The target was the 6-carboxytetrahydropterin synthase QueD from an unclassified Candidatus Micrarchaeota.

Target sequence: MPSVKIYKVKTISCAHKLGLPYKSKCNEIHGHNYKIEVWAEGELNTEKMVLDYSIIGETIEMYDHKFLNDLFQPATSEMFACELLRELKKRARKANPTAKFIVRVWETGSSYAEATW

Starting design, an 80-residue minibinder: QRRLSAAAREAEQWRYGIRLAGRYGERAAREGDERSFDREARRLVRALRRRGYNSPKLLDFVRDAARDIGRRELERRRAQ

Backbone model:
Amino acid sequence: MPSVKIYKVKTISCAHKLGLPYKSKCNEIHGHNYKIEVWAEGELNTEKMVLDYSIIGETIEMYDHKFLNDLFQPATSEMFACELLRELKKRARKANPTAKFIVRVWETGSSYAEATW
Amino acid sequence: QRRLSAAAREAEQWRYGIRLAGRYGERAAREGDERSFDREARRLVRALRRRGYNSPKLLDFVRDAARDIGRRELERRRAQ
Repeated sequence: MPSVKIYKVKTISCAHKLGLPYKSKCNEIHGHNYKIEVWAEGELNTEKMVLDYSIIGETIEMYDHKFLNDLFQPATSEMFACELLRELKKRARKANPTAKFIVRVWETGSSYAEATW
Repeated sequence: QRRLSAAAREAEQWRYGIRLAGRYGERAAREGDERSFDREARRLVRALRRRGYNSPKLLDFVRDAARDIGRRELERRRAQ
């Protein structure tokens, strides 16, 4: 059976701050329009999908209009990618336990963190 | 009684402001008029100022966020 890859992208708006041990503007609360890209790869399920795109979209939307520090810490882009991976894996367990994910979190137009599971 | 720290007060303003940006943006999208995004963003800024949340950094971000949220939601509705 072929392994099939699907892709979804969404932009969301979040605020956050970092708790760096040194003086930095990142320790002040600020906002980003995050672009979140998700690749999901696996065997087709009984509906002949890797995963319903709505599961990916809804998972990303859980974080839209949020102060990220209330949801996970530290609220770095790296940890955001890890947080999204964990949520995607959890929500995909029933629909397709074979699904593997790549999550890319763009904090700005020129900078991203990417995590895989 | 304990007073909120300056950091806690700032976090509350941002939490409140960005939550409202979501609401105002979605309201603008339901109206469907391109002018509604700017109108609702202005209403958002006025509402935050009335509450005493006057940080220029906060107001600049949430104004833009409300417009962006509204446009994303309108595009989603049109794709259905």

All structures and outcomes described here were predicted by a model, and none was measured experimentally.

In round 1, the binder substitutions R15K/I18E/R72N gave a far poorer predicted binder than the starting design. In helix 1, Arg15 had lain against target Phe67 and formed a salt bridge with target Asp70, while Ile18 had nestled against target Cys14, His65 and Lys66. In helix 3, Arg72 had hydrogen-bonded to the backbone of target Thr11 and paired with target Asp64. The variant could not be placed reliably, perhaps because Glu18 brought charge into a nonpolar contact and Asn72 lacked arginine's reach.

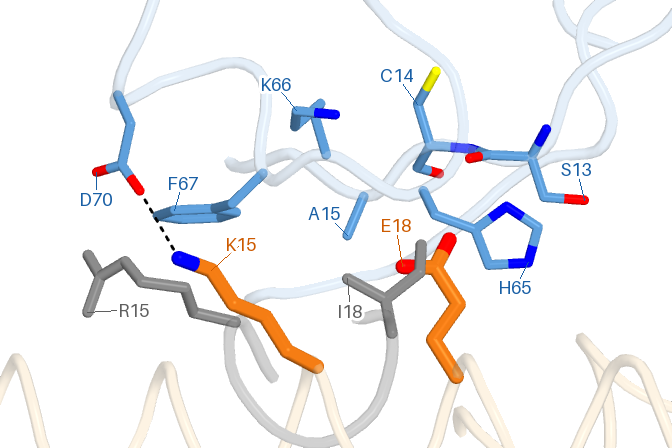
I18E and R15K are shown with target Cys14, His65, Lys66, Phe67 and Asp70, with old side chains gray, new ones orange and target residues blue. Dashes in these pictures mark polar contacts in a single prediction; a bond that most other predictions lack is treated as absent in the text.

Round 2, I18D/E26N/K57N, was also far inferior by the score, with no dependable binding geometry. In helix 3, Lys57 had formed a salt bridge with target Glu28 and a hydrogen bond to the backbone of target Ile29, whereas Glu26 in helix 1 had only grazed target His65. A carboxylate replacing Ile18 was again a possible cause.

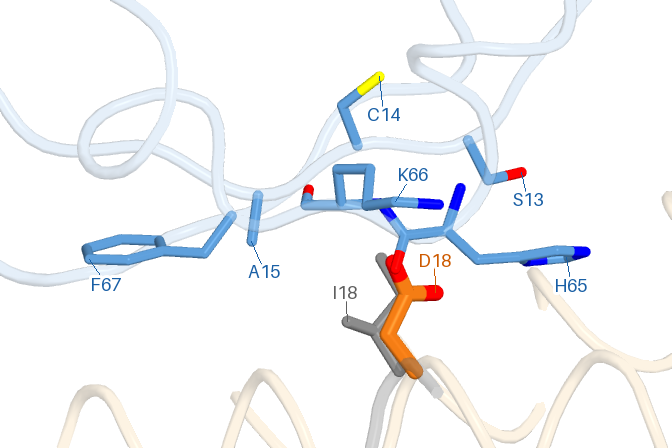
I18D is shown with target Cys14, His65 and Lys66.

R15E/R19Q/F61L, in round 3, was predicted to weaken binding greatly, and its placement was uncertain. Arg19 had been peripheral, but Phe61 in helix 3 had rested on target Cys14, Gly31 and His32. Leucine may have covered this strand surface less well, and Glu15 could have repelled target Asp70.

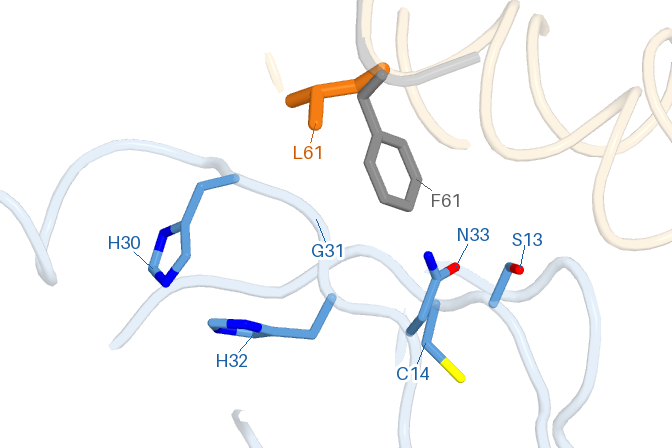
F61L is shown with target Cys14, Gly31 and His32, with the variant overlaid on the earlier design's pose.

Round 4 tested A65V/R72N, a far poorer predicted binder that yielded no reliable complex. Ala65 in helix 3 had just brushed target Ser13. Branched valine may have crowded that spot, or the loss of Arg72's contacts with target Thr11, Ile12 and Asp64 may have been decisive.

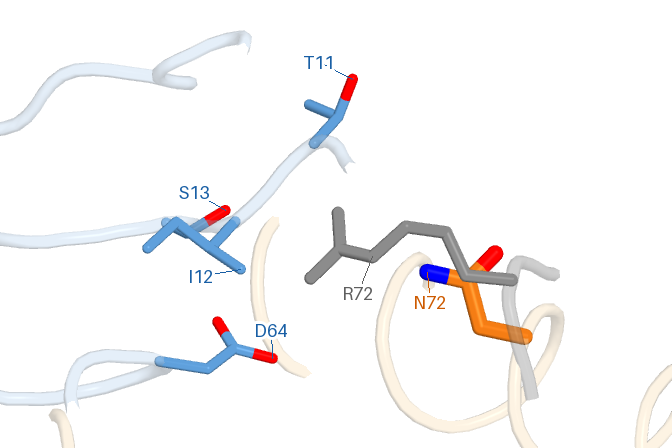
R72N is shown with target Thr11, Ile12 and Asp64.

In round 5, I18L/R30A/A65S was superior by the score and became the best design so far. Leu18 retained target His65 and Lys66 and exchanged target Cys14 for Ala15 and Phe67. Ser65 lightly touched target Ser13 and Asn33, and position 30 in helix 1 remained outside the interface. Binder Arg15 added close contact with target Asp70, while binder Asp68 lost its hydrogen bond to target Asn33. Leucine may have fitted the nonpolar patch better, but its contribution was not isolated.

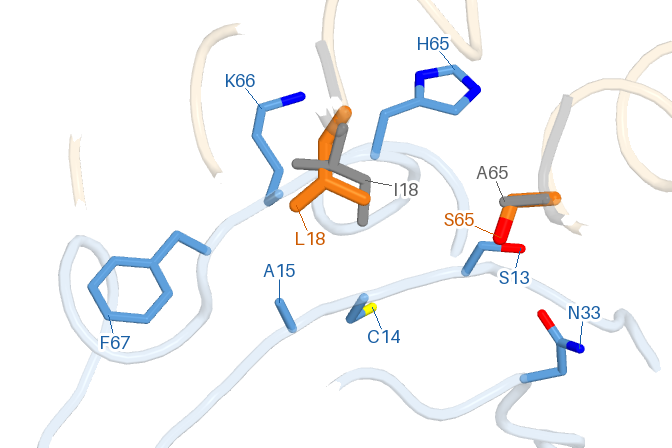
I18L and A65S are shown with target Ser13, Ala15, Asn33, His65, Lys66 and Phe67.

E10N/K57E left the score essentially unchanged in round 6 and was not kept. Asn10 in helix 1 only skimmed target Ile29, against which Glu10 had rested, and binder Ala11 lost target Phe67. Glu57 gave up the lysine's contacts with target Glu28, Ile29 and His30. Tolerance of this charge reversal suggested that the salt bridge was dispensable.

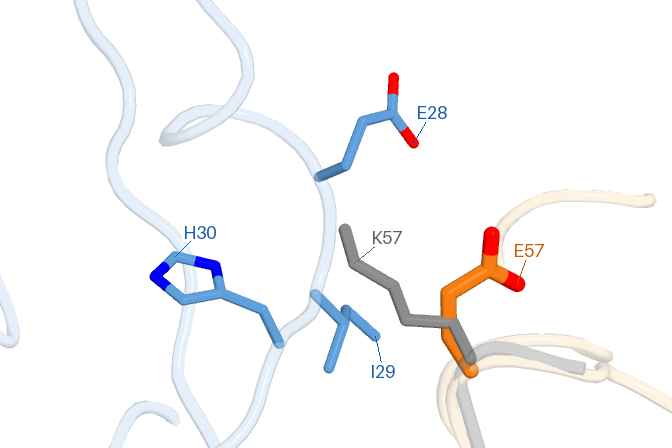
K57E is shown with target Glu28, Ile29 and His30.

The single substitution I69S, in round 7, was predicted to strengthen binding and was carried forward. Ile69 in helix 3 had pressed against target His65, which serine touched only lightly. Binder Phe61 also lost target Cys14, and binder Arg72 its salt bridge to target Asp64. These losses did not explain the gain, although a small polar group may have suited the histidine better.

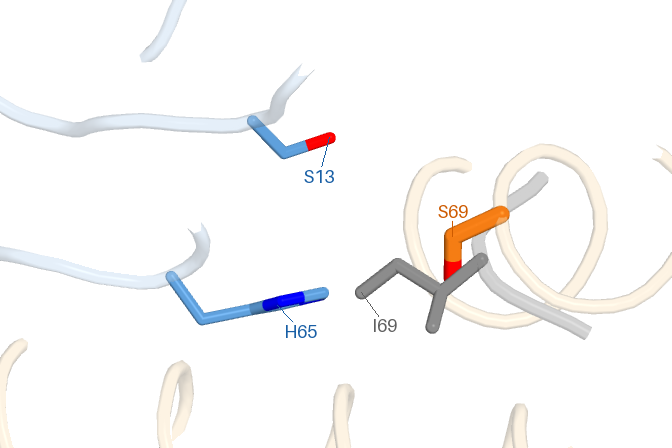
I69S is shown with target Ser13 and His65.

Round 8, E10L/W14N, was far inferior to the best design so far by the score and could not be positioned with confidence. Trp14 in helix 1 had spanned target Ala15, Ile29 and His30, with Glu10 also meeting target Ile29. Loss of the broad indole ring was the likelier cause, since position 10 had tolerated an earlier change.

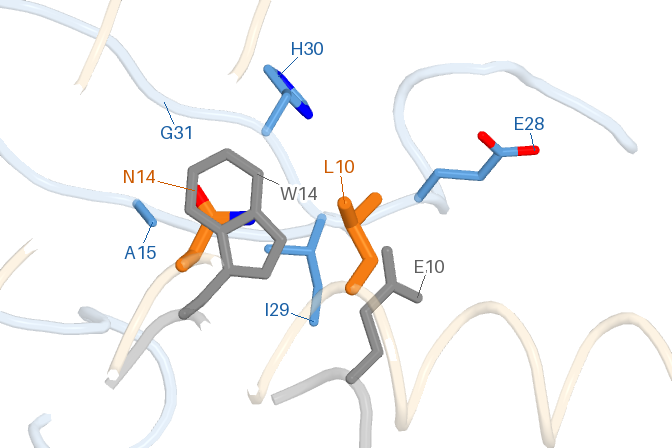
W14N and E10L are shown with target Ala15, Ile29 and His30.

With E10R/L18Y/R72L, round 9 produced a much poorer predicted binder whose orientation was unresolved. Glu10 had contacted target Ile29, Leu18 target Ala15, His65 and Lys66, and Arg72 target Thr11. Tyrosine may have been too large for the leucine's site, and Leu72 offered no polar group to the target strand.

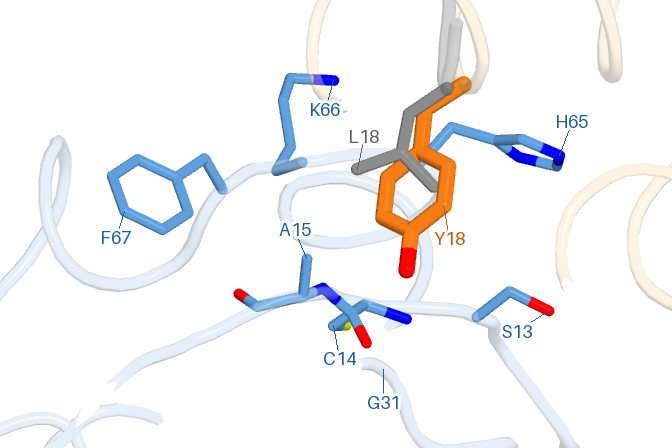
L18Y is shown with target Ala15, His65, Lys66 and Phe67.

In round 10, E26K made no appreciable difference to the score and was set aside. Neither side chain engaged the target consistently, which probably explained the indifference to charge, although binder Leu18 lost target Ala15.

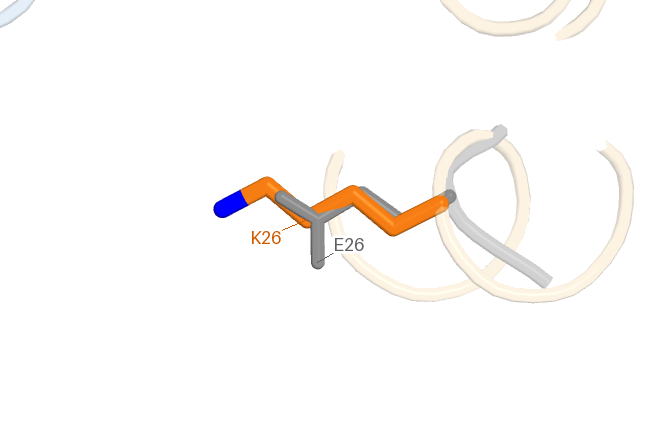
E26K is shown, with no target residue near enough to be drawn.

L18E/S65Y was predicted to weaken binding sharply in round 11, and no trustworthy complex emerged. Glutamate replaced Leu18's nonpolar contacts with target Ala15, His65 and Lys66. Tyrosine added a large ring where Ser65 had been close to target Ser13, Asn33 and His65. Either buried charge or crowding could have been responsible.

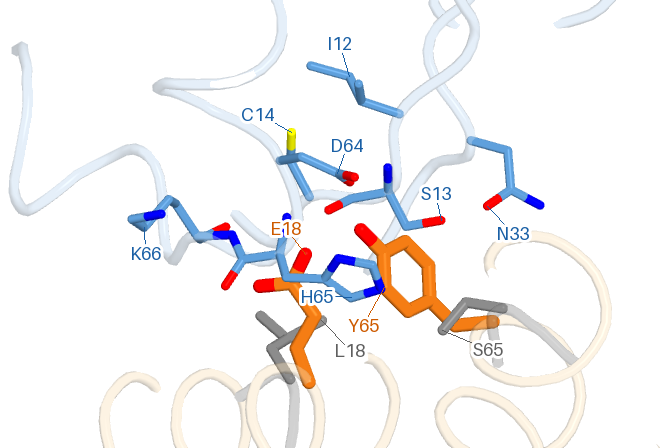
L18E and S65Y are shown with target Ser13, Asn33, His65 and Lys66, with the variant overlaid on the earlier design's pose.

Round 12, L44A, scored about level with the best design so far and was not adopted. Position 44 lay in helix 2, off the interface. Elsewhere, binder Asp68 and Ser69 gained hydrogen bonds to target Asn33 and His65, respectively, binder Leu18 traded target Ala15 for Cys14, and binder Phe61 lost target Ser13, with no evident net benefit.

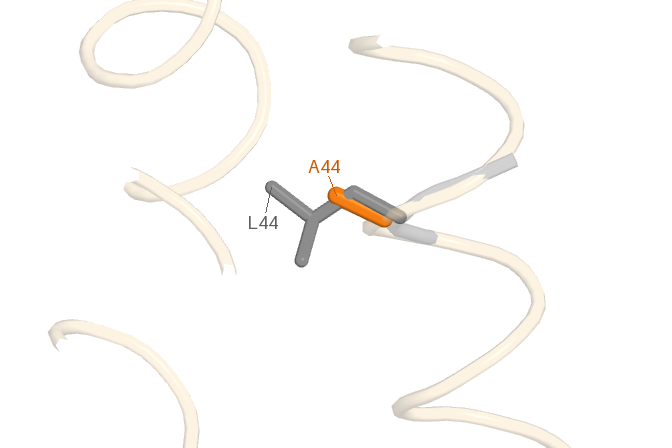
L44A is shown, with no target residue within drawing range.

In round 13, A7D/L18T/G22N was far inferior by the score and had no reliable placement. In helix 1, Ala7 and Gly22 had marginally contacted target Lys17 and His65, respectively. Threonine, shorter and more polar, may have underfilled Leu18's site, and Asn22 may have crowded the target histidine.

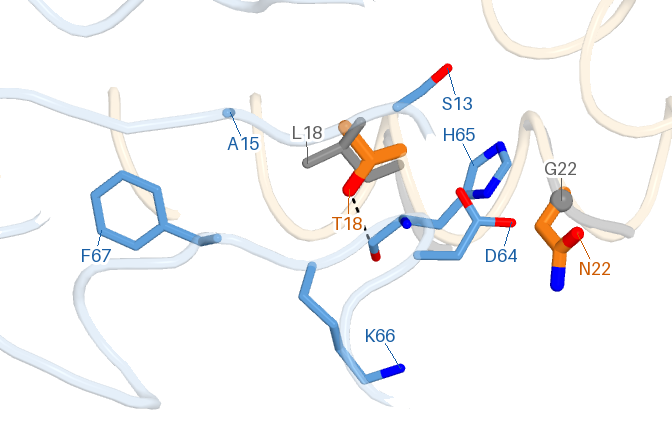
L18T and G22N are shown with target Ala15, His65, Lys66 and Phe67.

A11V/W14F/K57E, in round 14, was a far poorer predicted binder, although its contacts could still be traced. Val11 added target Ile29 to alanine's contact with target Phe67. Phe14 kept target Ala15 and Ile29 but lost His30, and Glu57 disengaged from target Glu28 and Ile29. Binder Leu18 swapped target Lys66 for Ser13, and Arg72 regained its salt bridge to target Asp64. Because K57E had been tolerated earlier, the smaller ring at 14 or the added bulk at 11 seemed more likely responsible.

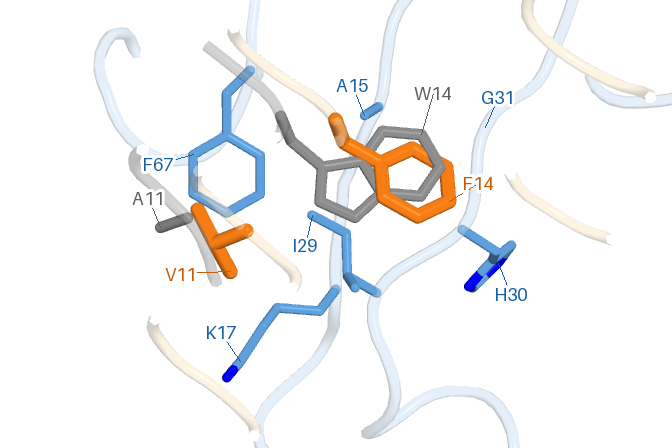
W14F and A11V are shown with target Ala15, Ile29, His30 and Phe67.

Round 15 introduced L18E/S65L, which was predicted to weaken binding greatly and left the pose uncertain. As in round 11, a charge replaced Leu18 beside target Ala15, His65 and Lys66, and a larger residue replaced Ser65 near target Ser13. The two effects could not be separated.

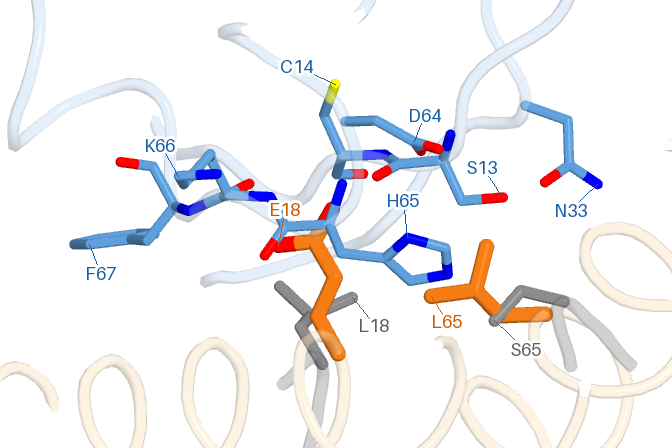
L18E and S65L are shown with target Ser13, Asn33, His65 and Lys66, with the variant overlaid on the earlier design's pose.

In round 16, G25A/S55L was superior by the score and was kept. Neither position 25 in helix 1 nor position 55 in a loop made lasting target contact, before or after. However, binder Phe61 gained target Asn33, Ser69 hydrogen-bonded to target His65, and Arg72 settled against target Ile12, while Ala11 lost target Phe67. The effect was presumably indirect, perhaps because alanine favors a helix more than glycine does.

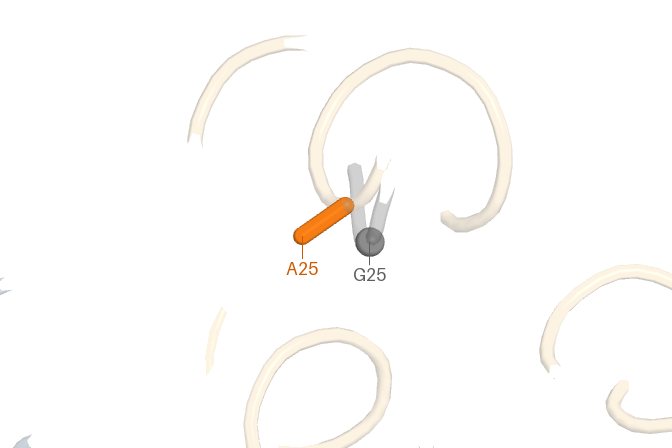
G25A is shown, with no target residue close enough to appear.

The round 16 design was the best overall. It carried I18L/G25A/R30A/S55L/A65S/I69S, had a confidently modelled interface and was a far better predicted binder than the start.

Final design: QRRLSAAAREAEQWRYGLRLAGRYAERAAAEGDERSFDREARRLVRALRRRGYNLPKLLDFVRDSARDSGRRELERRRAQ

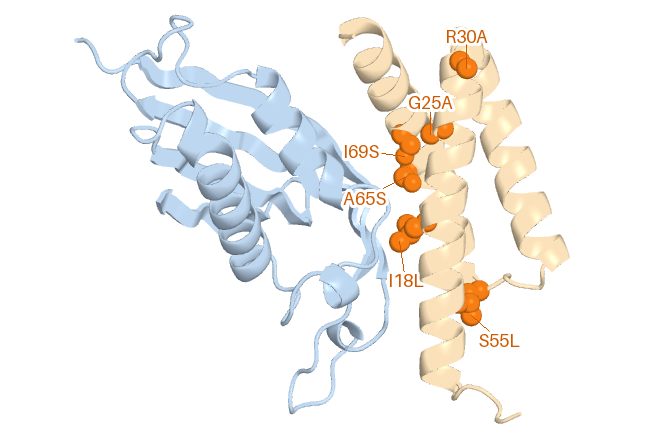
The final complex is shown with the target pale blue, the binder pale orange and side chains differing from the start as orange spheres.

For this target, the predictions favored an interface carried by binder helices 1 and 3. Helix 1 presented a broad aromatic, Trp14, to target Ala15, Ile29 and His30, and a medium aliphatic, Leu18, to target Ala15, His65 and Lys66. Its Arg15 lay against target Phe67 and paired with target Asp70. Helix 3 placed aromatic Phe61 over target Ser13, Gly31, His32 and Asn33. Its long, cationic Arg72 hydrogen-bonded to target Ser13 and the Thr11 backbone and paired with target Asp64. A small residue was favored at binder position 65, and serine over isoleucine at 69, beside target His65. Binder Glu10 and Lys57 appeared replaceable, and changes outside the interface could help, perhaps by steadying the fold.

The predictions disfavored designs with acidic, small polar or bulky aromatic residues at binder position 18, larger side chains at 65, or replacements of Trp14, Arg15, Phe61 or Arg72. These cautions remained inferences, because each such substitution was accompanied by others.